The target here was the antitoxin YwqK from Vibrio, possibly only one domain of it. The binder was an 84-residue minibinder made mostly of helix. Everything below, structures and outcomes alike, was computed; changes in binding are predictions, and none was measured.

Target sequence: MIMRVTEEELEFEDDALIYNGGLFTGVVFSTYSNGTLREEHSYVNGFLEGKCKEWHENGQLSKEWTQCSGNNSMLISQWYENSTCKSRGTYEHGVELNYIEWDKNGHLIEERELEVGSNLHQYLEKMRKLSAR

Starting binder sequence: DEDEDEDESDEILLQISKEAQRYLDKLEFRSHYSTDEFLEIAKEFIEILAEALLNGDELDEDDLEKFKEKLKKIIEERKEEIKK

Co-folded model of the target and the binder:
Amino acid sequence: MIMRVTEEELEFEDDALIYNGGLFTGVVFSTYSNGTLREEHSYVNGFLEGKCKEWHENGQLSKEWTQCSGNNSMLISQWYENSTCKSRGTYEHGVELNYIEWDKNGHLIEERELEVGSNLHQYLEKMRKLSAR
Amino acid sequence: DEDEDEDESDEILLQISKEAQRYLDKLEFRSHYSTDEFLEIAKEFIEILAEALLNGDELDEDDLEKFKEKLKKIIEERKEEIKK
């Protein structure tokens, strides 16, 4: 059974979400003033874990990702209100591996890739080694 | 240069990264930062860690607190820019 709660039903203790005196597992959601869904964020044992979604007020998906507590590979996708892709980014251990962004008409605004040998790339390689232990 | 010092520094690095991630997750929940704002904060902090690591710094428990304070500073500066 998946608990679904609002932000007002929760407290933080030491960065963990608490519900009824215990670490929260379930979905935290919010709505726009017109009652449509705004956010759904999944939690396990008090921390973000699992599928997370956000919507524009018109009901179109605006953002989606899957949160991993190990900070493994993560794809973050965003969309405009007209449902065209706004951005896609891949992250690992907090490091951006690649990112691409378009305008509402599909024209490329920006494109980034992690530079091999850069400080961030070397940091990422260190973190990969440490987490594989 | 000793394995014991390197292992201790590695554990501190993991702890800093883990605590930073949890703190950023909490702030995203409480502050409703846009995705761009959140990613910029995370990137700025990770760049600081990467630079320290590559300068040959061995991290200890004093560094753990120093990096936590740096993260809080970055976030406070972003709060002032975002307050609308």

In the starting model, the binder's first two helices lay on the target and the third made no notable contact. Early in helix 1, D7 and D10 formed salt bridges with the target's R133, and D10 also with its K126. L13 and L14 sat against the target's M127 and L130. Further along, K26 paired with the target's D15, E28 with its K63, and F29 filled a greasy patch around the target's F12, L17 and V28. In helix 2, T35 and L39 met the target's strands, while I46, E47, L49, A50, L53 and L54 ran along its helix from N119 to K126.

## Round 1: L39I, E51G

Both substitutions were in helix 2. L39 rested on the target's Y91; E51 had no steady target contact.

Judged against the running best, the L39I + E51G variant's hold on the target was predicted to be looser, so the start stayed the running best. I39 still touched Y91, and G51 touched nothing. The binder's L53 lost its contact with the target's K126. Glycine tends to loosen helices, which may have contributed, but the contacts don't settle which substitution mattered.

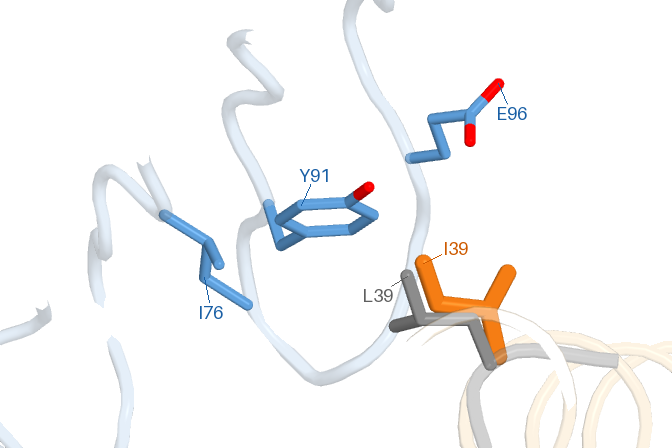
Close-up of L39I, with the old side chain in gray, the new one in orange and the target's I76, Y91 and E96 in blue. Only one of the repeated predictions is pictured each time, with dashes for its possible hydrogen bonds; the description keeps to bonds found in a majority of the models.

## Round 2: K43N, I46A

Both positions are in helix 2. K43 had no steady target contact, while I46 sat against the target's L120 and Y123.

The K43N + I46A variant was annotated as probably a much better binder, and it became the running best. N43's side chain hydrogen-bonded to the backbone of the target's E96, and its backbone paired with that of G94. A46 kept only Y123. The likely gain was polar pairing with the exposed backbone of a target strand and loop, perhaps helped by the smaller alanine; the two effects were not separated.

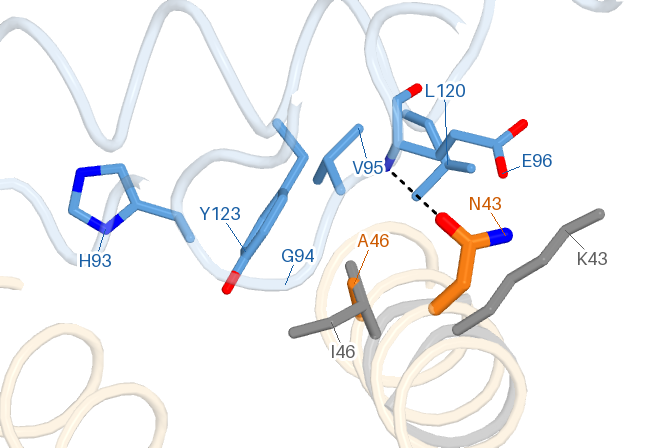
Close-up of I46A and K43N beside the target's H93, G94, V95, E96, L120 and Y123.

## Round 3: T35I, D36E

These neighbors open helix 2. T35 hydrogen-bonded to the target's K63 and lay against it; D36 hydrogen-bonded to the target's Q78.

For the T35I + D36E variant, the predicted binding affinity declined, and the running best was kept. I35 moved onto the target's W65 and I76, and E36 formed a salt bridge with K63. The binder's N43 lost its backbone pairing with G94. Isoleucine cannot make the hydrogen bond threonine made, a plausible cost that the new salt bridge did not cover.

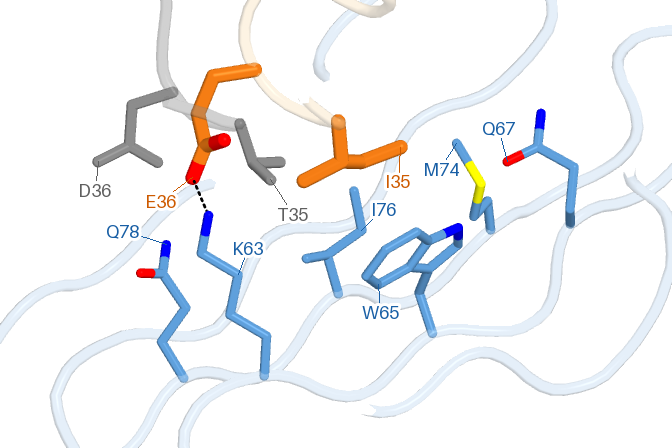
Close-up of T35I and D36E beside the target's K63, W65, Q67, M74, I76 and Q78.

## Round 4: K26R, L39F

K26, in helix 1, formed a salt bridge with the target's D15, hydrogen-bonded to the backbone of D14 and lay against F12. L39, in helix 2, touched the target's I76 and Y91.

Affinity annotation (K26R + L39F): no predicted departure from the running best, which was therefore kept. R26 retained the salt bridge and F12 but lost the hydrogen bond to D14. F39 kept both its neighbors and added the target's M74. Both swaps preserved the character of the side chain, positive in one case and greasy in the other, which probably explains the small effect.

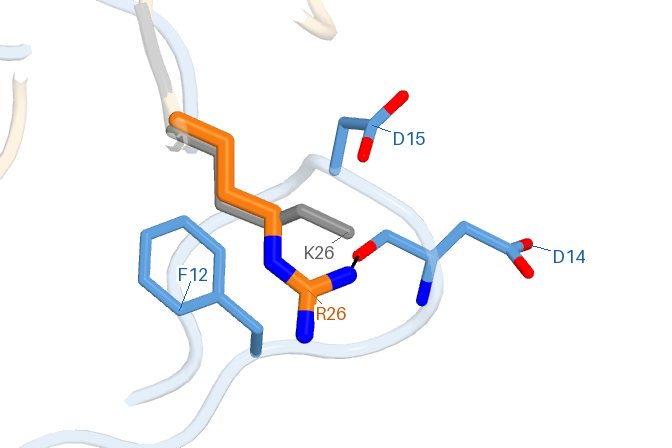
Close-up of K26R beside the target's F12, D14 and D15.

## Round 5: L39A, N55D

L39 touched the target's I76 and Y91; N55, near the end of helix 2, had no steady target contact.

Judged against the running best, the L39A + N55D variant's hold on the target was predicted to be looser, and the substitutions were not carried forward. A39 kept Y91 but no longer reached I76, and D55 still touched nothing. The binder's L53 also lost the target's K126. Alanine is probably too small to cover this greasy patch, though N55D may have had a share.

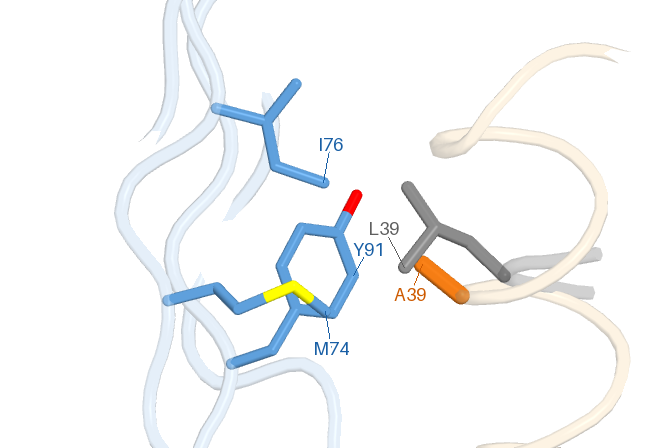
Close-up of L39A beside the target's M74, I76 and Y91.

## Round 6: L13M, L53F

L13, in helix 1, touched the target's M127. L53, in helix 2, touched its Y123 and K126.

The L13M + L53F variant was annotated as probably a much worse binder, and the running best stood. Locally little was lost: M13 kept M127 and added L130, and F53 kept both its contacts. Elsewhere, the binder's L39 lost I76, A46 lost Y123, and N43 lost its backbone pairing with G94. One inference is that bulky phenylalanine shifted helix 2, but the contacts don't prove it.

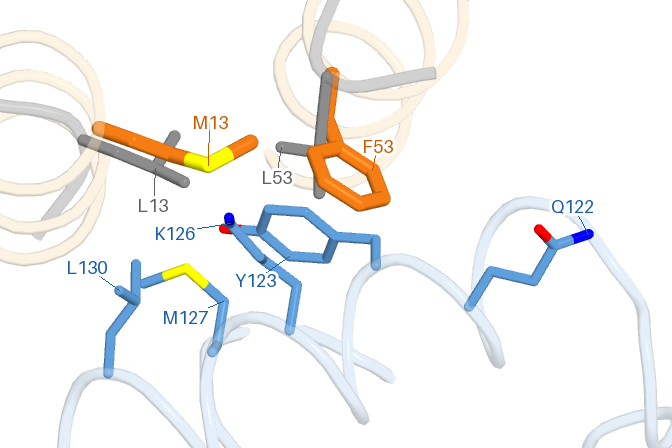
Close-up of L13M and L53F beside the target's Q122, Y123, K126, M127 and L130.

## Round 7: D10H, E19D

Both positions are in helix 1. D10 formed a salt bridge with the target's K126 and touched L130; E19 only grazed the target's D15.

For the D10H + E19D variant, the predicted binding affinity improved, and it became the running best. H10 hydrogen-bonded to K126 and lay against both K126 and L130. D19 still only grazed D15, but the binder's K68, in helix 3, now formed a salt bridge with that residue. Histidine's flat ring can offer both polar and greasy contact, which may suit this mixed spot; E19D's share is unknown.

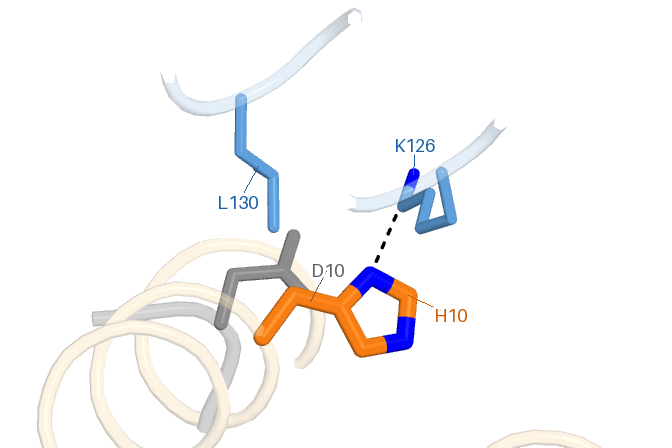
Close-up of D10H beside the target's K126 and L130.

## Round 8: D19K, T35I

D19 grazed the target's D15, and T35 hydrogen-bonded to its K63.

Affinity annotation (D19K + T35I): a large predicted decline from the running best, which was kept. K19 made no steady contact, and the binder's K68 and Y23 both lost D15. I35 gained W65 and I76 but gave up the hydrogen bond to K63, although the binder's D36 picked up a salt bridge there. Lysine should in principle suit a negative neighbor, so charge alone doesn't explain the drop; the lost polar contacts may.

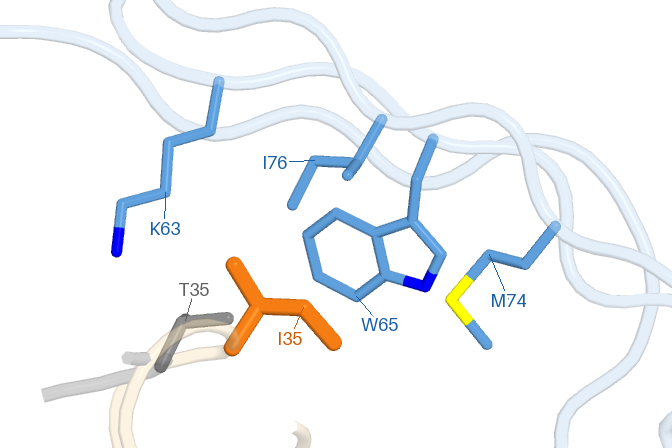
Close-up of T35I beside the target's K63, W65, M74 and I76.

## Round 9: E51D, D63F

Neither E51, in helix 2, nor D63, in helix 3, had a steady target contact.

Judged against the running best, the E51D + D63F variant's hold on the target was predicted to be far looser, and the running best was unchanged. D51 gained a hydrogen bond to the target's N119, while F63 touched nothing. In helix 1, the binder's L14 lost L130, Q21 lost N72 and Y23 lost D15. An exposed phenylalanine could have disturbed the binder itself, but the contacts don't show why these losses occurred.

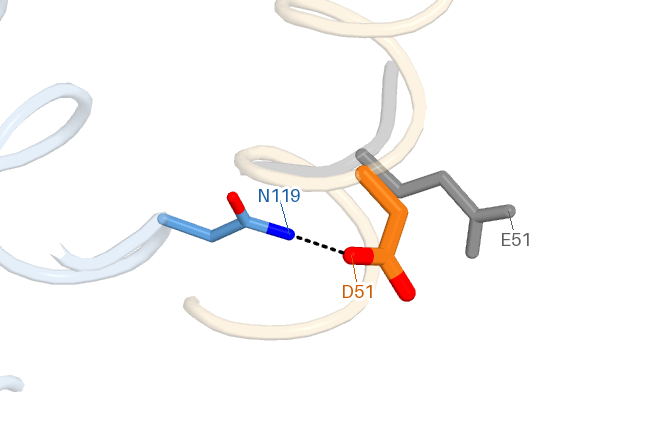
Close-up of E51D beside the target's N119.

## Round 10: L14T, R30K

Both positions are in helix 1. L14 nestled among the target's M127, L130 and S131; R30 lay on its F12.

The L14T + R30K variant was annotated as probably a much worse binder, and it was set aside. T14 made no steady contact, while K30 stayed on F12. The binder's H10 also lost its hydrogen bond to K126, and K68 its salt bridge with D15. The smaller, more polar threonine probably left the greasy spot at M127 and L130 uncovered.

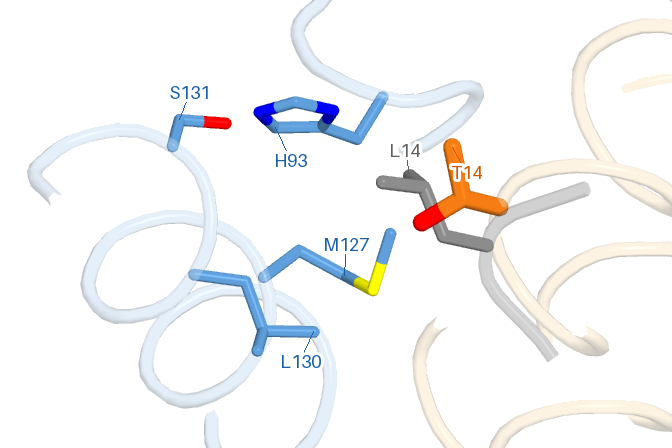
Close-up of L14T beside the target's H93, M127, L130 and S131.

## Round 11: A46K, L54A

In helix 2, A46 sat lightly near the target's H93, G94, V95, L120 and Y123, and L54 rested on its N119 and Q122.

For the A46K + L54A variant, the predicted binding affinity declined sharply, and the running best remained. The model no longer placed the binder reliably, so no new contacts can be read. A long, charged lysine is a likely misfit where small alanine had fitted, and L54A removed greasy surface as well; the two can't be told apart.

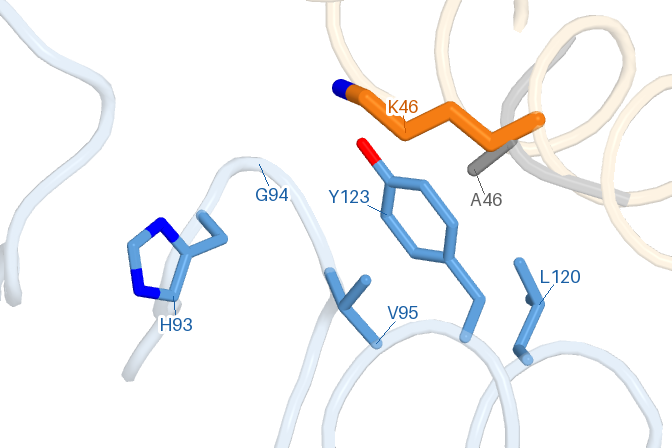
Close-up of A46K beside the target's H93, G94, V95, L120 and Y123.

## Round 12: H10N, Q21P

H10 hydrogen-bonded to the target's K126 and lay on K126 and L130. Q21, also in helix 1, touched the target's N72.

Affinity annotation (H10N + Q21P): a large predicted decline from the running best, which stayed in place. N10 kept the hydrogen bond and L130, and P21 kept N72. However, the binder's D7 lost its salt bridge with R133, L13 lost Y123 and Y23 lost D15. Proline fits poorly inside a helix, so a disturbed helix 1 is the likelier cause.

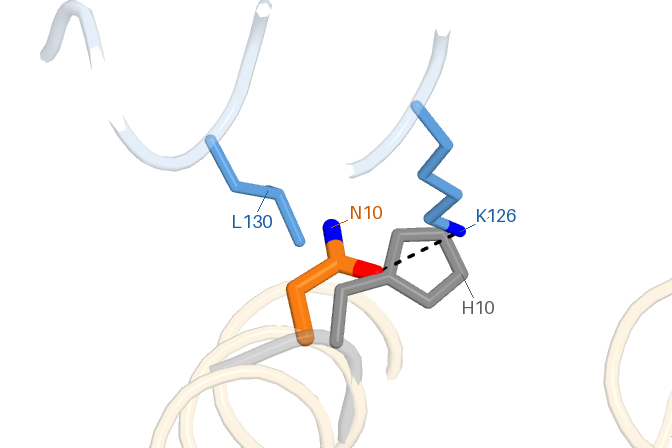
Close-up of H10N beside the target's K126 and L130.

## Round 13: D25G, L27V

In helix 1, D25 touched the target's L48, and L27 had no steady target contact.

Judged against the running best, the D25G + L27V variant's hold on the target was predicted to be neither firmer nor looser, so the running best was kept. G25 only grazed L48, and V27 touched nothing. The binder's Q21 lost N72 and A50 lost L120, while F29 gained L10. The contact between D25 and L48 probably contributed little.

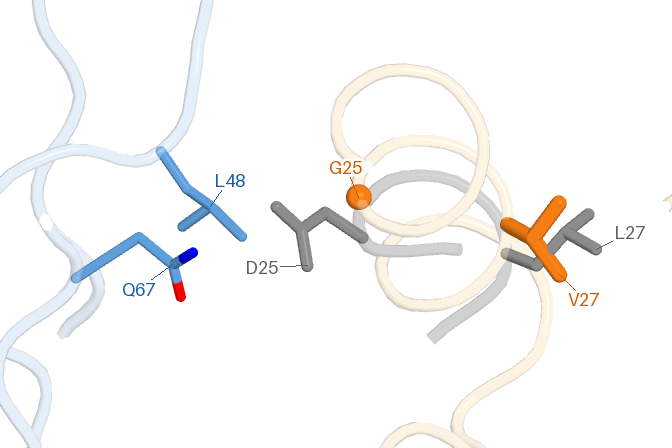
Close-up of D25G and L27V beside the target's L48 and Q67.

## Round 14: D25L, E28D

D25 touched the target's L48, and E28, one turn further along helix 1, formed a salt bridge with its K63.

The D25L + E28D variant was annotated as probably a much worse binder, and it was not carried forward. L25 turned to the target's Q67. D28 lost K63 and sat near the target's E54, where like charges repel. Aspartate's shorter side chain probably could not keep the salt bridge, though D25L may also have hurt.

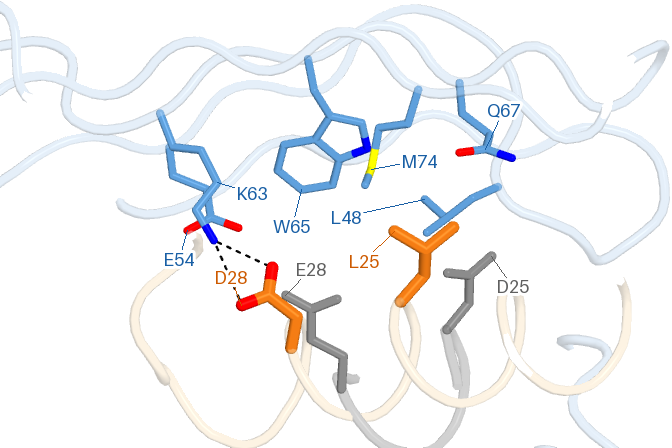
Close-up of D25L and E28D beside the target's L48, E54, K63, W65, Q67 and M74.

## Round 15: L13D, E47R

L13 touched the target's Y123 and M127, and E47, in helix 2, lay against its L120.

For the L13D + E47R variant, the predicted binding affinity declined sharply, and the running best held. The binder's placement became too uncertain to read contacts from. A charged aspartate is a poor match for the greasy M127, which is the likeliest problem, but E47R can't be cleared.

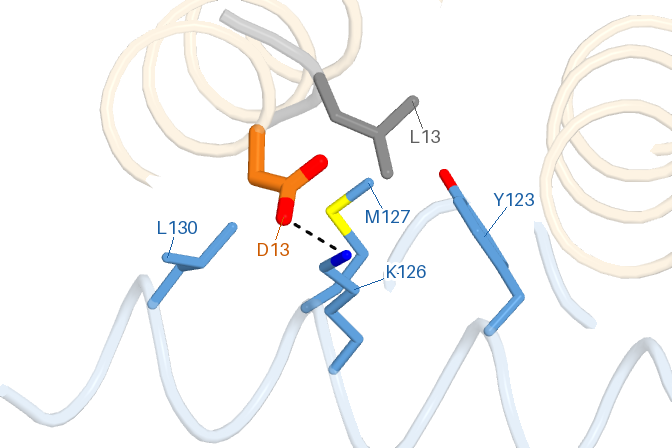
Close-up of L13D beside the target's Y123, K126, M127 and L130.

## Round 16: L14Y, R22D

L14 touched the target's M127, L130 and S131, and R22, also in helix 1, lay on its F47.

Affinity annotation (L14Y + R22D): a predicted decline from the running best, which was kept. Y14 held L130 and S131 but lost M127, and D22 touched nothing. The binder's D7 lost its salt bridge with R133, and H10 lost L130. Tyrosine is probably too large for leucine's place, while R22D gave up a contact of its own.

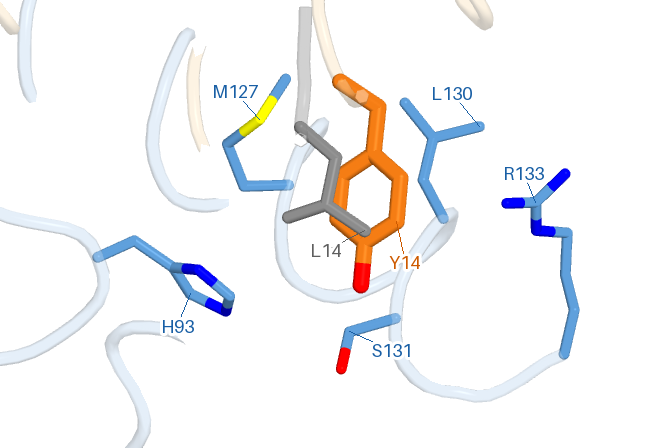
Close-up of L14Y beside the target's H93, M127, L130, S131 and R133.

## The final design

The overall best was the variant from round 7, which carries K43N, I46A, D10H and E19D. It was predicted to bind far better than the start, and its modelled interface was confident.

Final binder sequence: DEDEDEDESHEILLQISKDAQRYLDKLEFRSHYSTDEFLEIANEFAEILAEALLNGDELDEDDLEKFKEKLKKIIEERKEEIKK

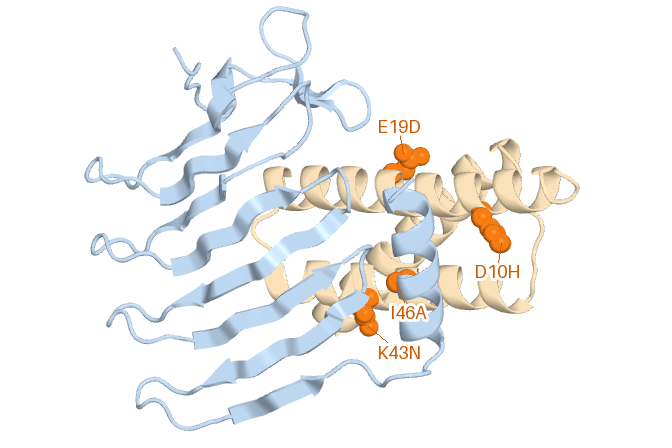
The whole final complex, with the target in pale blue, the binder in pale orange and the side chains that differ from the start as orange spheres.

## What this target wants from a binder

The predictions favor a greasy seam flanked by polar pairs. Since every round changed two residues, each lesson keeps some doubt.

Positions 13 and 14 face the target's M127 and L130 and appear to want leucine: every replacement tried there came with a decline. Position 39 wants a large greasy side chain against I76 and Y91. Phenylalanine was tolerated, while isoleucine and alanine came with losses. Position 46 seems to want something small, and lysine there is best avoided.

Among the polar positions, asparagine at 43 can pair with the backbone of G94 and E96, and histidine at 10 suits K126 and L130. Position 26 needs a positive charge facing D15, with lysine and arginine about equal. Glutamate at 28 and threonine at 35 both serve K63; T35I accompanied a decline both times it was tried. Position 25 tolerated glycine.

The predictions also advise against proline within helix 1 and against assuming that positions without target contact are free to change, since substitutions at 51 and 63 came with a large loss that the contacts don't explain.